# Mutating a minibinder against a GIY-YIG domain-containing protein

The target is a GIY-YIG domain-containing protein with the sequence: MRIRQPCVYILASGRNGTLYTGVTSNLPARIWQHRNDVVEGFSHRYQVHMLVWYEVHELMESAISREKAIKKWNRAWKLGLIEKTNPCWCDLYPDLIP

The starting minibinder has the sequence: MNLDFLKDYNLYVFIDKGKEKITLEELKRFKKRDPSLAEKYGVDPDDTYFLLEKEIGDKKTRAYMDPNGNDFEIQ

Folding the sequences together gives this model.
Amino acid sequence: MRIRQPCVYILASGRNGTLYTGVTSNLPARIWQHRNDVVEGFSHRYQVHMLVWYEVHELMESAISREKAIKKWNRAWKLGLIEKTNPCWCDLYPDLIP
Amino acid sequence: MNLDFLKDYNLYVFIDKGKEKITLEELKRFKKRDPSLAEKYGVDPDDTYFLLEKEIGDKKTRAYMDPNGNDFEIQ
């Protein structure tokens, strides 16, 4: 897996908690930044740090498009997306680290 | 934030279906959350992204940026 891949991701404050959706081209580094409170914005203000879902894309533009769509979804759809692949709401960050 | 180093870049804001070219002054206003730009481009100023692009010879240098300046990536 390439270290720099476009990704859309969802953070949570915990199981069924507050959600934050974002886009990056370096997911391990971006999640590290969120976990260490160095990212400005919503996730910092509300302490939303746990990586619960992500999706790898070939192009930044497709990741951005997907993120804009997900942000318009109602909460039930976002929860369904997360639980389809991560029903336990496990923190996925350790899976990114070699 | 001093963004004058971007004066030679092509700058874009992502909208619902694609992207629109913007000026450096417009990018600075987006960063300050100027509400007239949100209306002009039909975007949520807290939830949009920018493309910063410069051609050097046959290659394009691209970077993407969120409204807070995070994730400034160059290809």
């Amino acid at each position: 897996m390439r270290i720099r891949q476009p990704c859309v991701y969802i953070l949570a404050s915990g199981r069924n908690g507050t959600l934050y959706t974002g886009v990056t081209s370096n997911l391990p580094a971006r999640i590290w930044q969120h976990r260490n409170d160095v990212v400005e914005g919503f996730s910092h203000r509300y302490q939303v740090h746990m990586l619960v879902w992500y999706e790898v894309h070939e192009l930044m533009e497709s990741a951005i498009s997907r993120e804009k769509a997900i942000k318009k979804w109602n909460r039930a759809w976002k929860l369904g997306l997360i639980e389809k692949t991560n029903p336990c709401w496990c923190d996925l960050y350790p899976d990114l680290i070699p | 934030m001093n963004l004058d180093f971007l004066k030679d870049y092509n700058l874009y804001v992502f909208i619902d279906k694609g992207k629109e070219k913007i000026t450096l002054e417009e990018l600075k206003r987006f960063k300050k959350r100027d509400p007239s730009l949100a209306e002009k481009y039909g975007v949520d100023p807290d939830d949009t992204y920018f493309l910063l692009e410069k051609e050097i010879g046959d290659k394009k240098t691209r970077a993407y940026m969120d409204p807070n300046g995070n994730d400034f990536e160059i290809q």

All structures and binding effects described here are predictions, not experimental findings.

## L to I at position 11, N to R at position 70

The binder's L11 lies in strand 1 and its N70 in a loop. Neither has assignable contacts, because the starting design cannot be placed reliably on the target. Our model estimates that these mutations leave binding about the same. The variant is also unplaced, and the starting design remains the current lead.

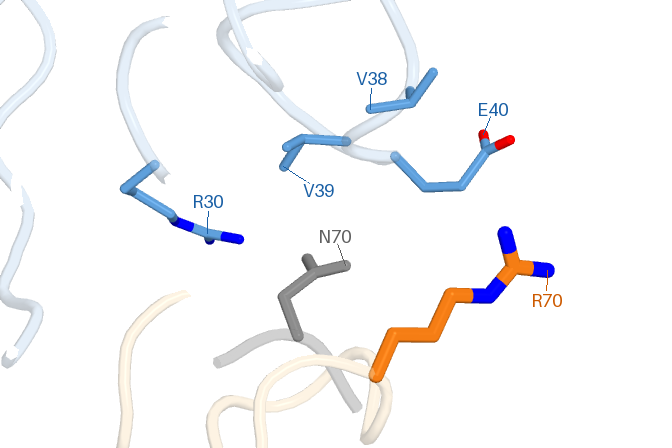
N to R at position 70 with target R30, V38, V39 and E40 (old side chain gray, new orange, target residues blue). Dashes in these pictures mark polar contacts in a single prediction; some don't hold up in repeat predictions, and the text doesn't count them.

## Y to F at position 49, L to M at position 51

This step removes a hydroxyl and introduces a flexible thioether, both in binder strand 3. Predicted binding essentially does not move. There is still no defined interface, and neither mutation is kept.

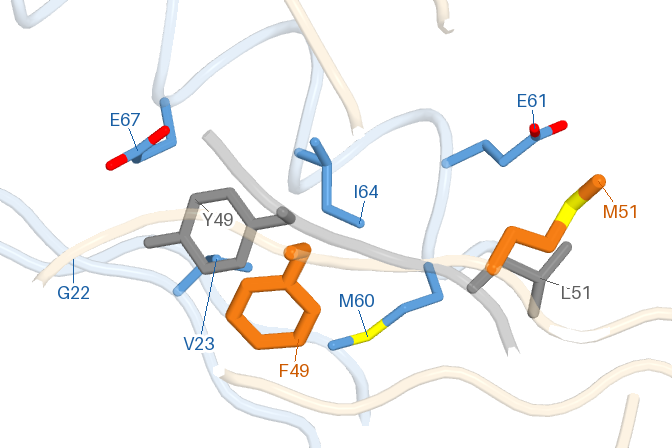
Y to F at position 49 and L to M at 51, with target V23, M60, E61 and I64.

## I to T at position 15, E to Y at position 73

The binder's loop residue I15 becomes polar, and its acidic E73, in strand 5, becomes aromatic. Against the current lead, predicted binding is far stronger, and this variant takes over as lead.

A defined complex now emerges. Binder Y73 rests against target R4, P6, S25 and M60, while T15 only grazes target K68. A ring plausibly suits the proline and methionine better than a carboxylate does, although the two mutations are not tested separately.

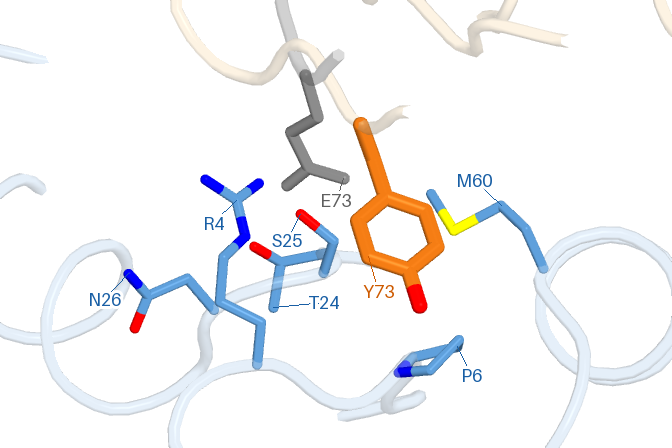
E to Y at position 73, with target R4, P6, S25 and M60.

## F to L at position 14, Y to K at position 49

Binder F14, in strand 1, lies against target E61 and I64, and its backbone hydrogen-bonds to target K68. Binder Y49 covers target V23, M60 and I64 and hydrogen-bonds to the V23 backbone. Next to the current lead, the variant is predicted to bind far worse and is discarded. It has no reliable placement, perhaps because two rings leave a largely nonpolar patch and a charge enters it.

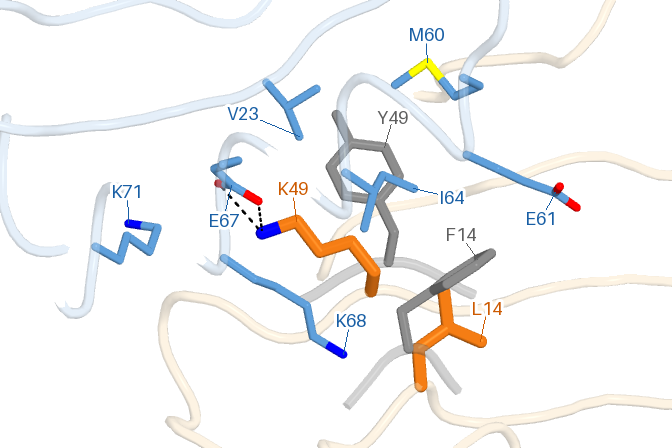
F to L at position 14 and Y to K at 49, with target V23, M60, E61 and I64.

## N to R at position 68, Q to M at position 75

The binder's loop residue N68 brushes target E40, while its terminal Q75 contacts target L59 and hydrogen-bonds to the backbone of target M60. Our model estimates that the pair greatly diminishes binding, so the lead stands. The binding geometry becomes uncertain, possibly because methionine cannot reproduce the amide's hydrogen bonding.

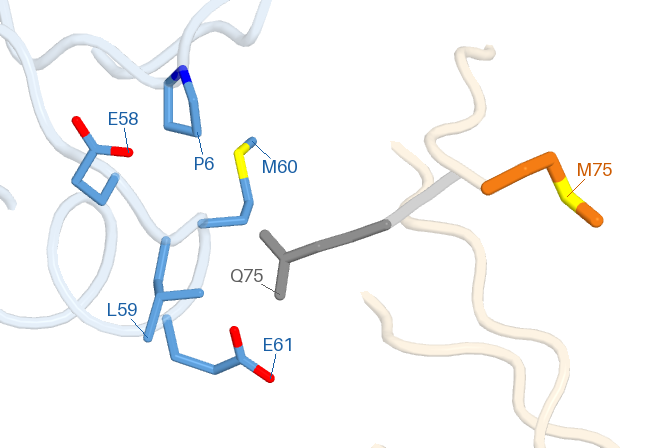
Q to M at position 75, overlaid on the earlier design's pose, with target L59 and M60.

## D to Q at position 66, N to E at position 70

Within one binder loop, D66 forms a salt bridge with target R30, and N70 lightly touches target R30, Q33 and V38. The mutations push predicted binding sharply downward and are dropped.

Q66 only skims target V23 and R30, E70 finds no lasting partner, and binder Y49 loses target M60. Binder D46 gains contact with target G41 and a salt bridge to target R45, which apparently cannot offset these losses.

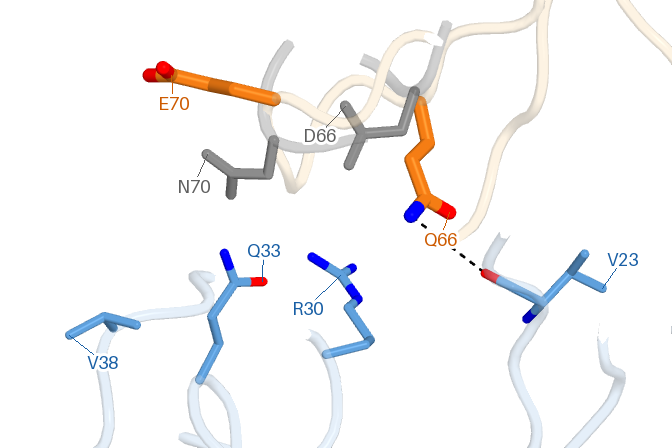
D to Q at position 66 and N to E at 70, with target V23, R30, Q33 and V38.

## N to R at position 68, F to E at position 72

Binder N68 is marginally in contact with target E40, and F72, in strand 5, hydrogen-bonds through its backbone to target R4. Compared with the current lead, predicted binding is weaker, and neither mutation is retained.

R68 gains a salt bridge to target E40 and E72 keeps the backbone bond, but binder Y73 no longer leans on target R4. That lost packing may outweigh the new charge pair.

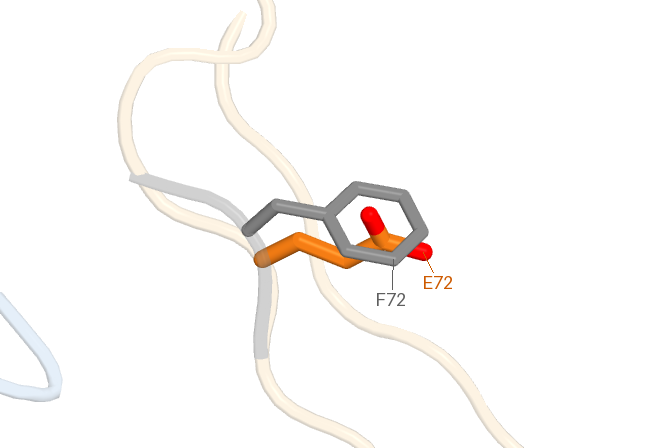
F to E at position 72, with no target residue near enough to draw.

## F to I at position 14, Y to H at position 73

Binder F14 meets target E61 and I64, and Y73 spans target R4, P6, S25 and M60. Beside the current lead, the variant is expected to bind far less well and is set aside. No dependable complex forms. The smaller, more polar histidine or the branched isoleucine could each cover less of the target.

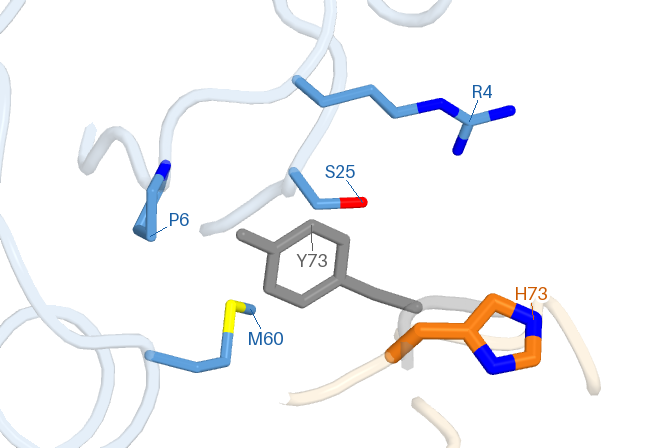
Y to H at position 73, with target R4, P6, S25 and M60.

## Y to I at position 64, D to S at position 71

Binder Y64, in strand 4, sits against target M60 and E61. The binder's loop residue D71 forms a salt bridge with target R4 and hydrogen bonds with target T24 and S25. Our model estimates a large loss of binding, leaving the lead unchanged. The variant cannot be positioned reliably. Serine probably cannot sustain the carboxylate's network, though the missing ring may also matter.

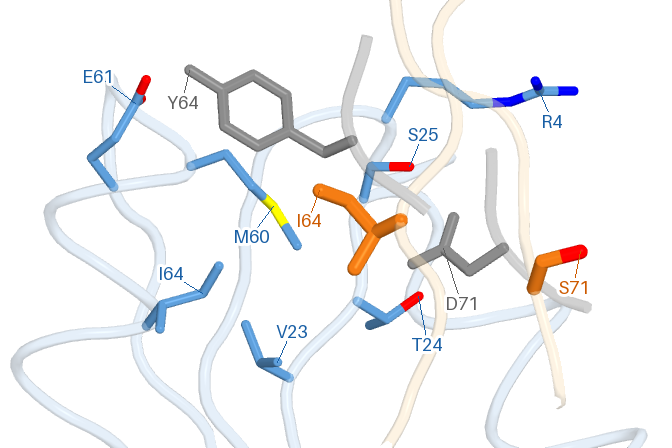
Y to I at position 64 and D to S at 71, with target R4, T24, S25, M60 and E61.

## K to S at position 32, Y to E at position 73

Binder K32, in the helix, has no persistent partner, whereas Y73 covers the patch around target P6 and M60. This step drives predicted binding steeply down and is rejected. Placement is again uncertain, as in the earlier designs carrying E73, which points to the lost tyrosine.

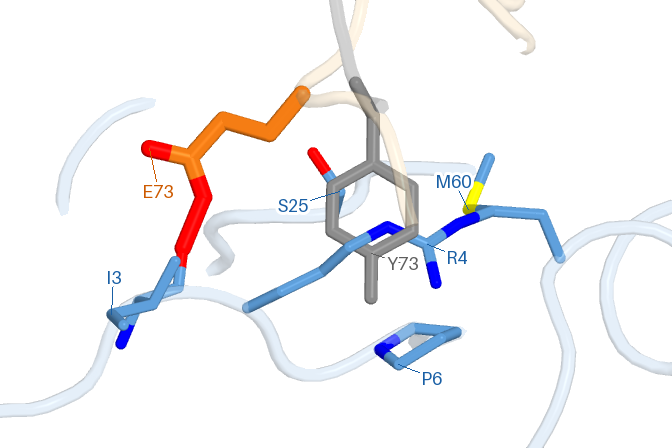
Y to E at position 73, with target R4, P6, S25 and M60.

## F to I at position 14, D to W at position 71

Binder F14 rests on target E61 and I64, and D71 engages target R4, T24 and S25. Against the current lead, modelled binding is far weaker, and the pair is discarded. No clear binding mode survives. A bulky indole seems ill suited to the aspartate's polar site, but F14 is lost too.

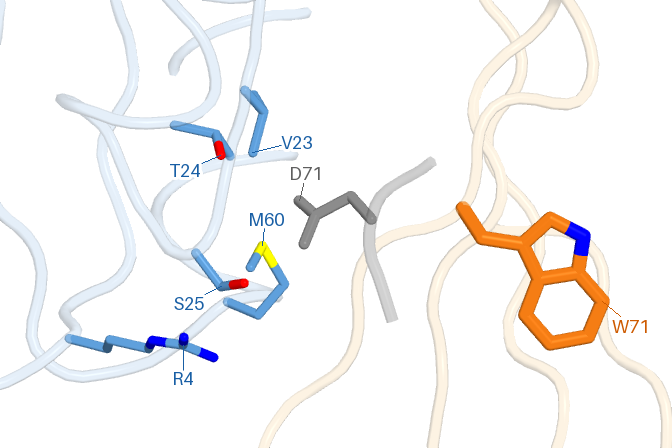
D to W at position 71, with target R4, T24 and S25.

## Y to W at position 49, F to G at position 72

Binder Y49 contacts target V23, M60 and I64, while the F72 backbone bonds to target R4. Next to the current lead, this variant is predicted to bind far worse and is not kept.

W49 retains the packing and adds target T24, but lacks the hydrogen bond to target V23. G72 loses steady contact, perhaps because glycine loosens strand 5.

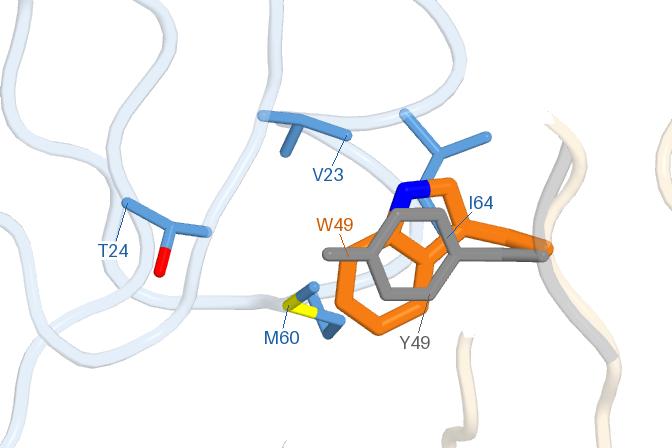
Y to W at position 49, with target V23, T24, M60 and I64.

## I to T at position 56, Y to D at position 73

Binder I56, in strand 3, makes no lasting contact, while Y73 touches target R4, P6, S25 and M60. Our model estimates that binding falls greatly, so the lead holds. The interface is unresolved, and a short carboxylate probably cannot replace the ring's broad surface.

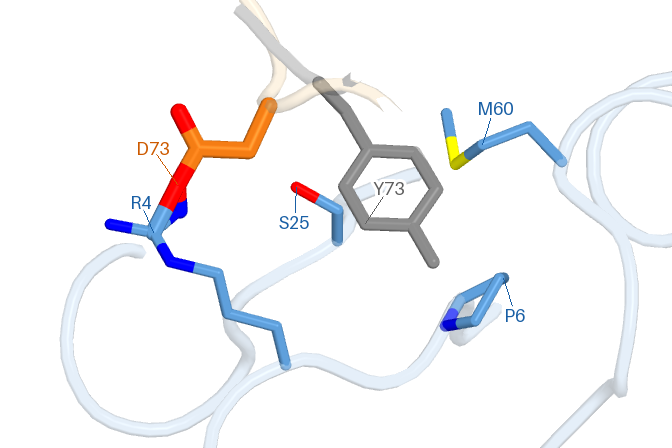
Y to D at position 73, with target R4, P6, S25 and M60.

## D to E at position 71, Y to S at position 73

Binder D71 and Y73 share target R4 and S25 as partners. Lengthening the first and shrinking the second pushes predicted binding far downward, and both mutations are dropped. The variant has no settled position. Glutamate keeps the charge but may misplace it, while serine offers little packing surface.

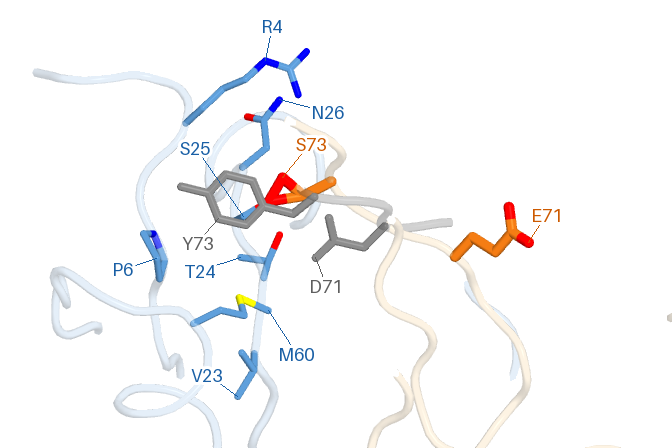
D to E at position 71 and Y to S at 73, with target R4, P6, T24, S25 and M60.

## Y to W at position 49, K to I at position 60

Binder Y49 lies across target V23, M60 and I64, whereas binder K60, in strand 4, has no stable target contact. Against the current lead, predicted binding is stronger, and both mutations pass into a new lead.

W49 again extends to target T24, and its larger ring may more than repay the lost hydrogen bond. Binder I60 stays off the interface, so contacts cannot explain any contribution it makes. The result suggests that G72 caused the earlier loss alongside W49.

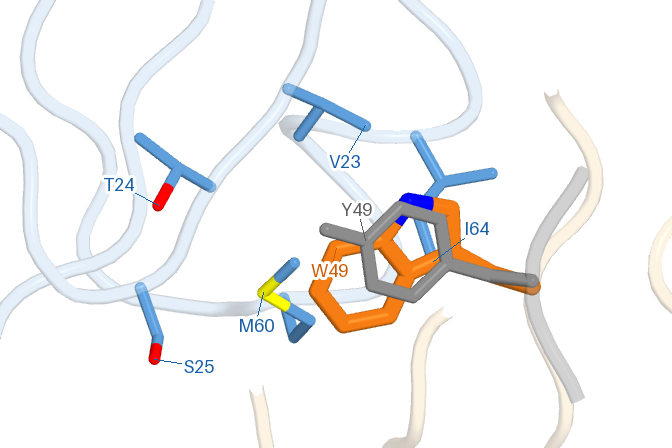
Y to W at position 49, with target V23, T24, S25, M60 and I64.

## D to F at position 47, W to L at position 49

The binder's loop residue D47 forms a salt bridge with target K71, though it lies near the like-charged target E67. Binder W49 covers target V23, T24, M60 and I64. Beside the current lead, the variant is expected to bind far worse and is discarded. Its placement is unreliable, and losing the salt bridge and indole likely outweighs any relief of repulsion.

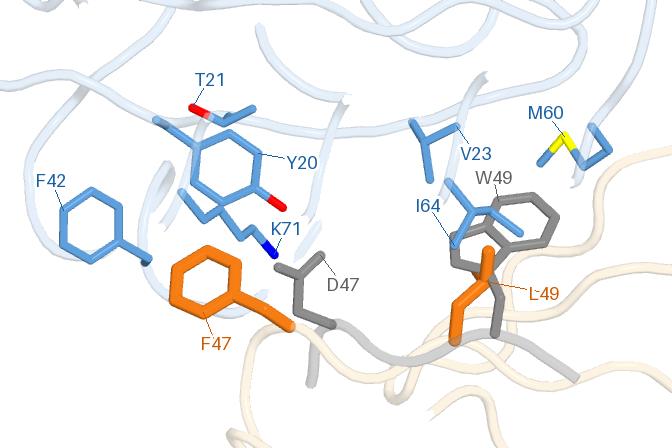
D to F at position 47 and W to L at 49, with target V23, M60, I64 and K71.

## Y to L at position 73, Q to L at position 75

Binder Y73 contacts target R4, P6, S25 and M60, and Q75 engages target L59 and the M60 backbone. Our model estimates that the two leucines greatly diminish binding, and neither is kept. L73 holds three of its partners but loses target R4, while L75 disengages. Nonpolar bulk alone seems unable to replace the ring's reach and the amide's hydrogen bonding.

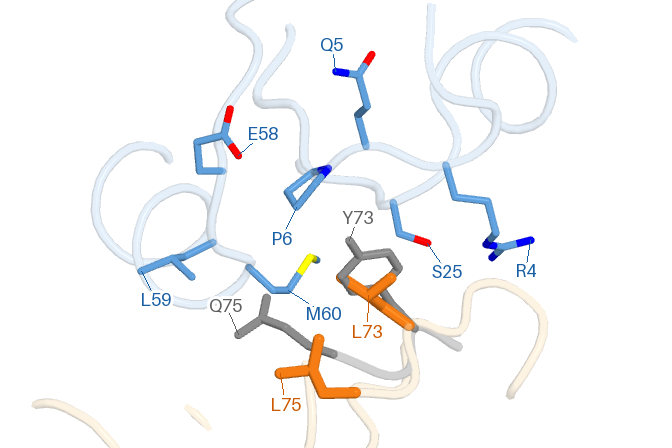
Y to L at position 73 and Q to L at 75, with target R4, P6, S25, L59 and M60.

## The resulting design and what the predictions favor

The best design carries I to T at position 15, Y to W at 49, K to I at 60 and E to Y at 73. It has a confidently modelled interface and is predicted to bind far better than the start.

Its sequence is: MNLDFLKDYNLYVFTDKGKEKITLEELKRFKKRDPSLAEKYGVDPDDTWFLLEKEIGDKITRAYMDPNGNDFYIQ

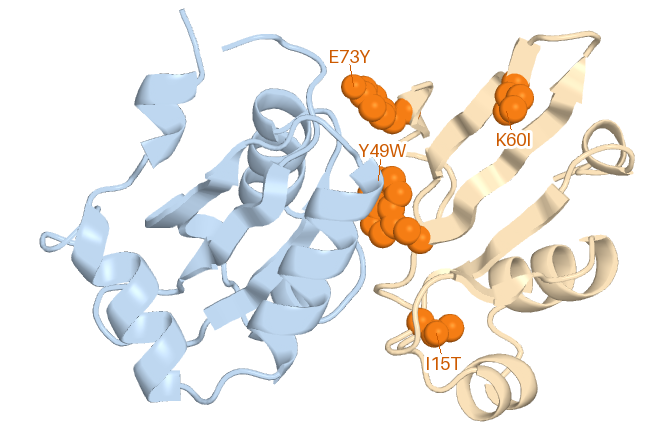
The final complex, with the target pale blue, the binder pale orange and the mutated side chains as orange spheres.

The predictions favor aromatic binder residues around target M60 and I64: tyrosine at 73, reaching target R4 and P6, and tryptophan at 49, reaching target V23 and T24, supported by F14 and Y64. Around these they favor matched polar groups, with binder D71 at target T24 and S25, D66 at target R30, D47 at target K71 and Q75 at the target's M60 backbone. Binder D16 and K19 add salt bridges to target K72 and E61, respectively, although neither position is varied.

Because the mutations come in pairs, individual roles remain inferences. With that caution, the predictions argue against replacing the interface rings with smaller or charged side chains, altering the aspartates at 47, 66 and 71, making position 75 nonpolar, or putting glycine or glutamate at 72.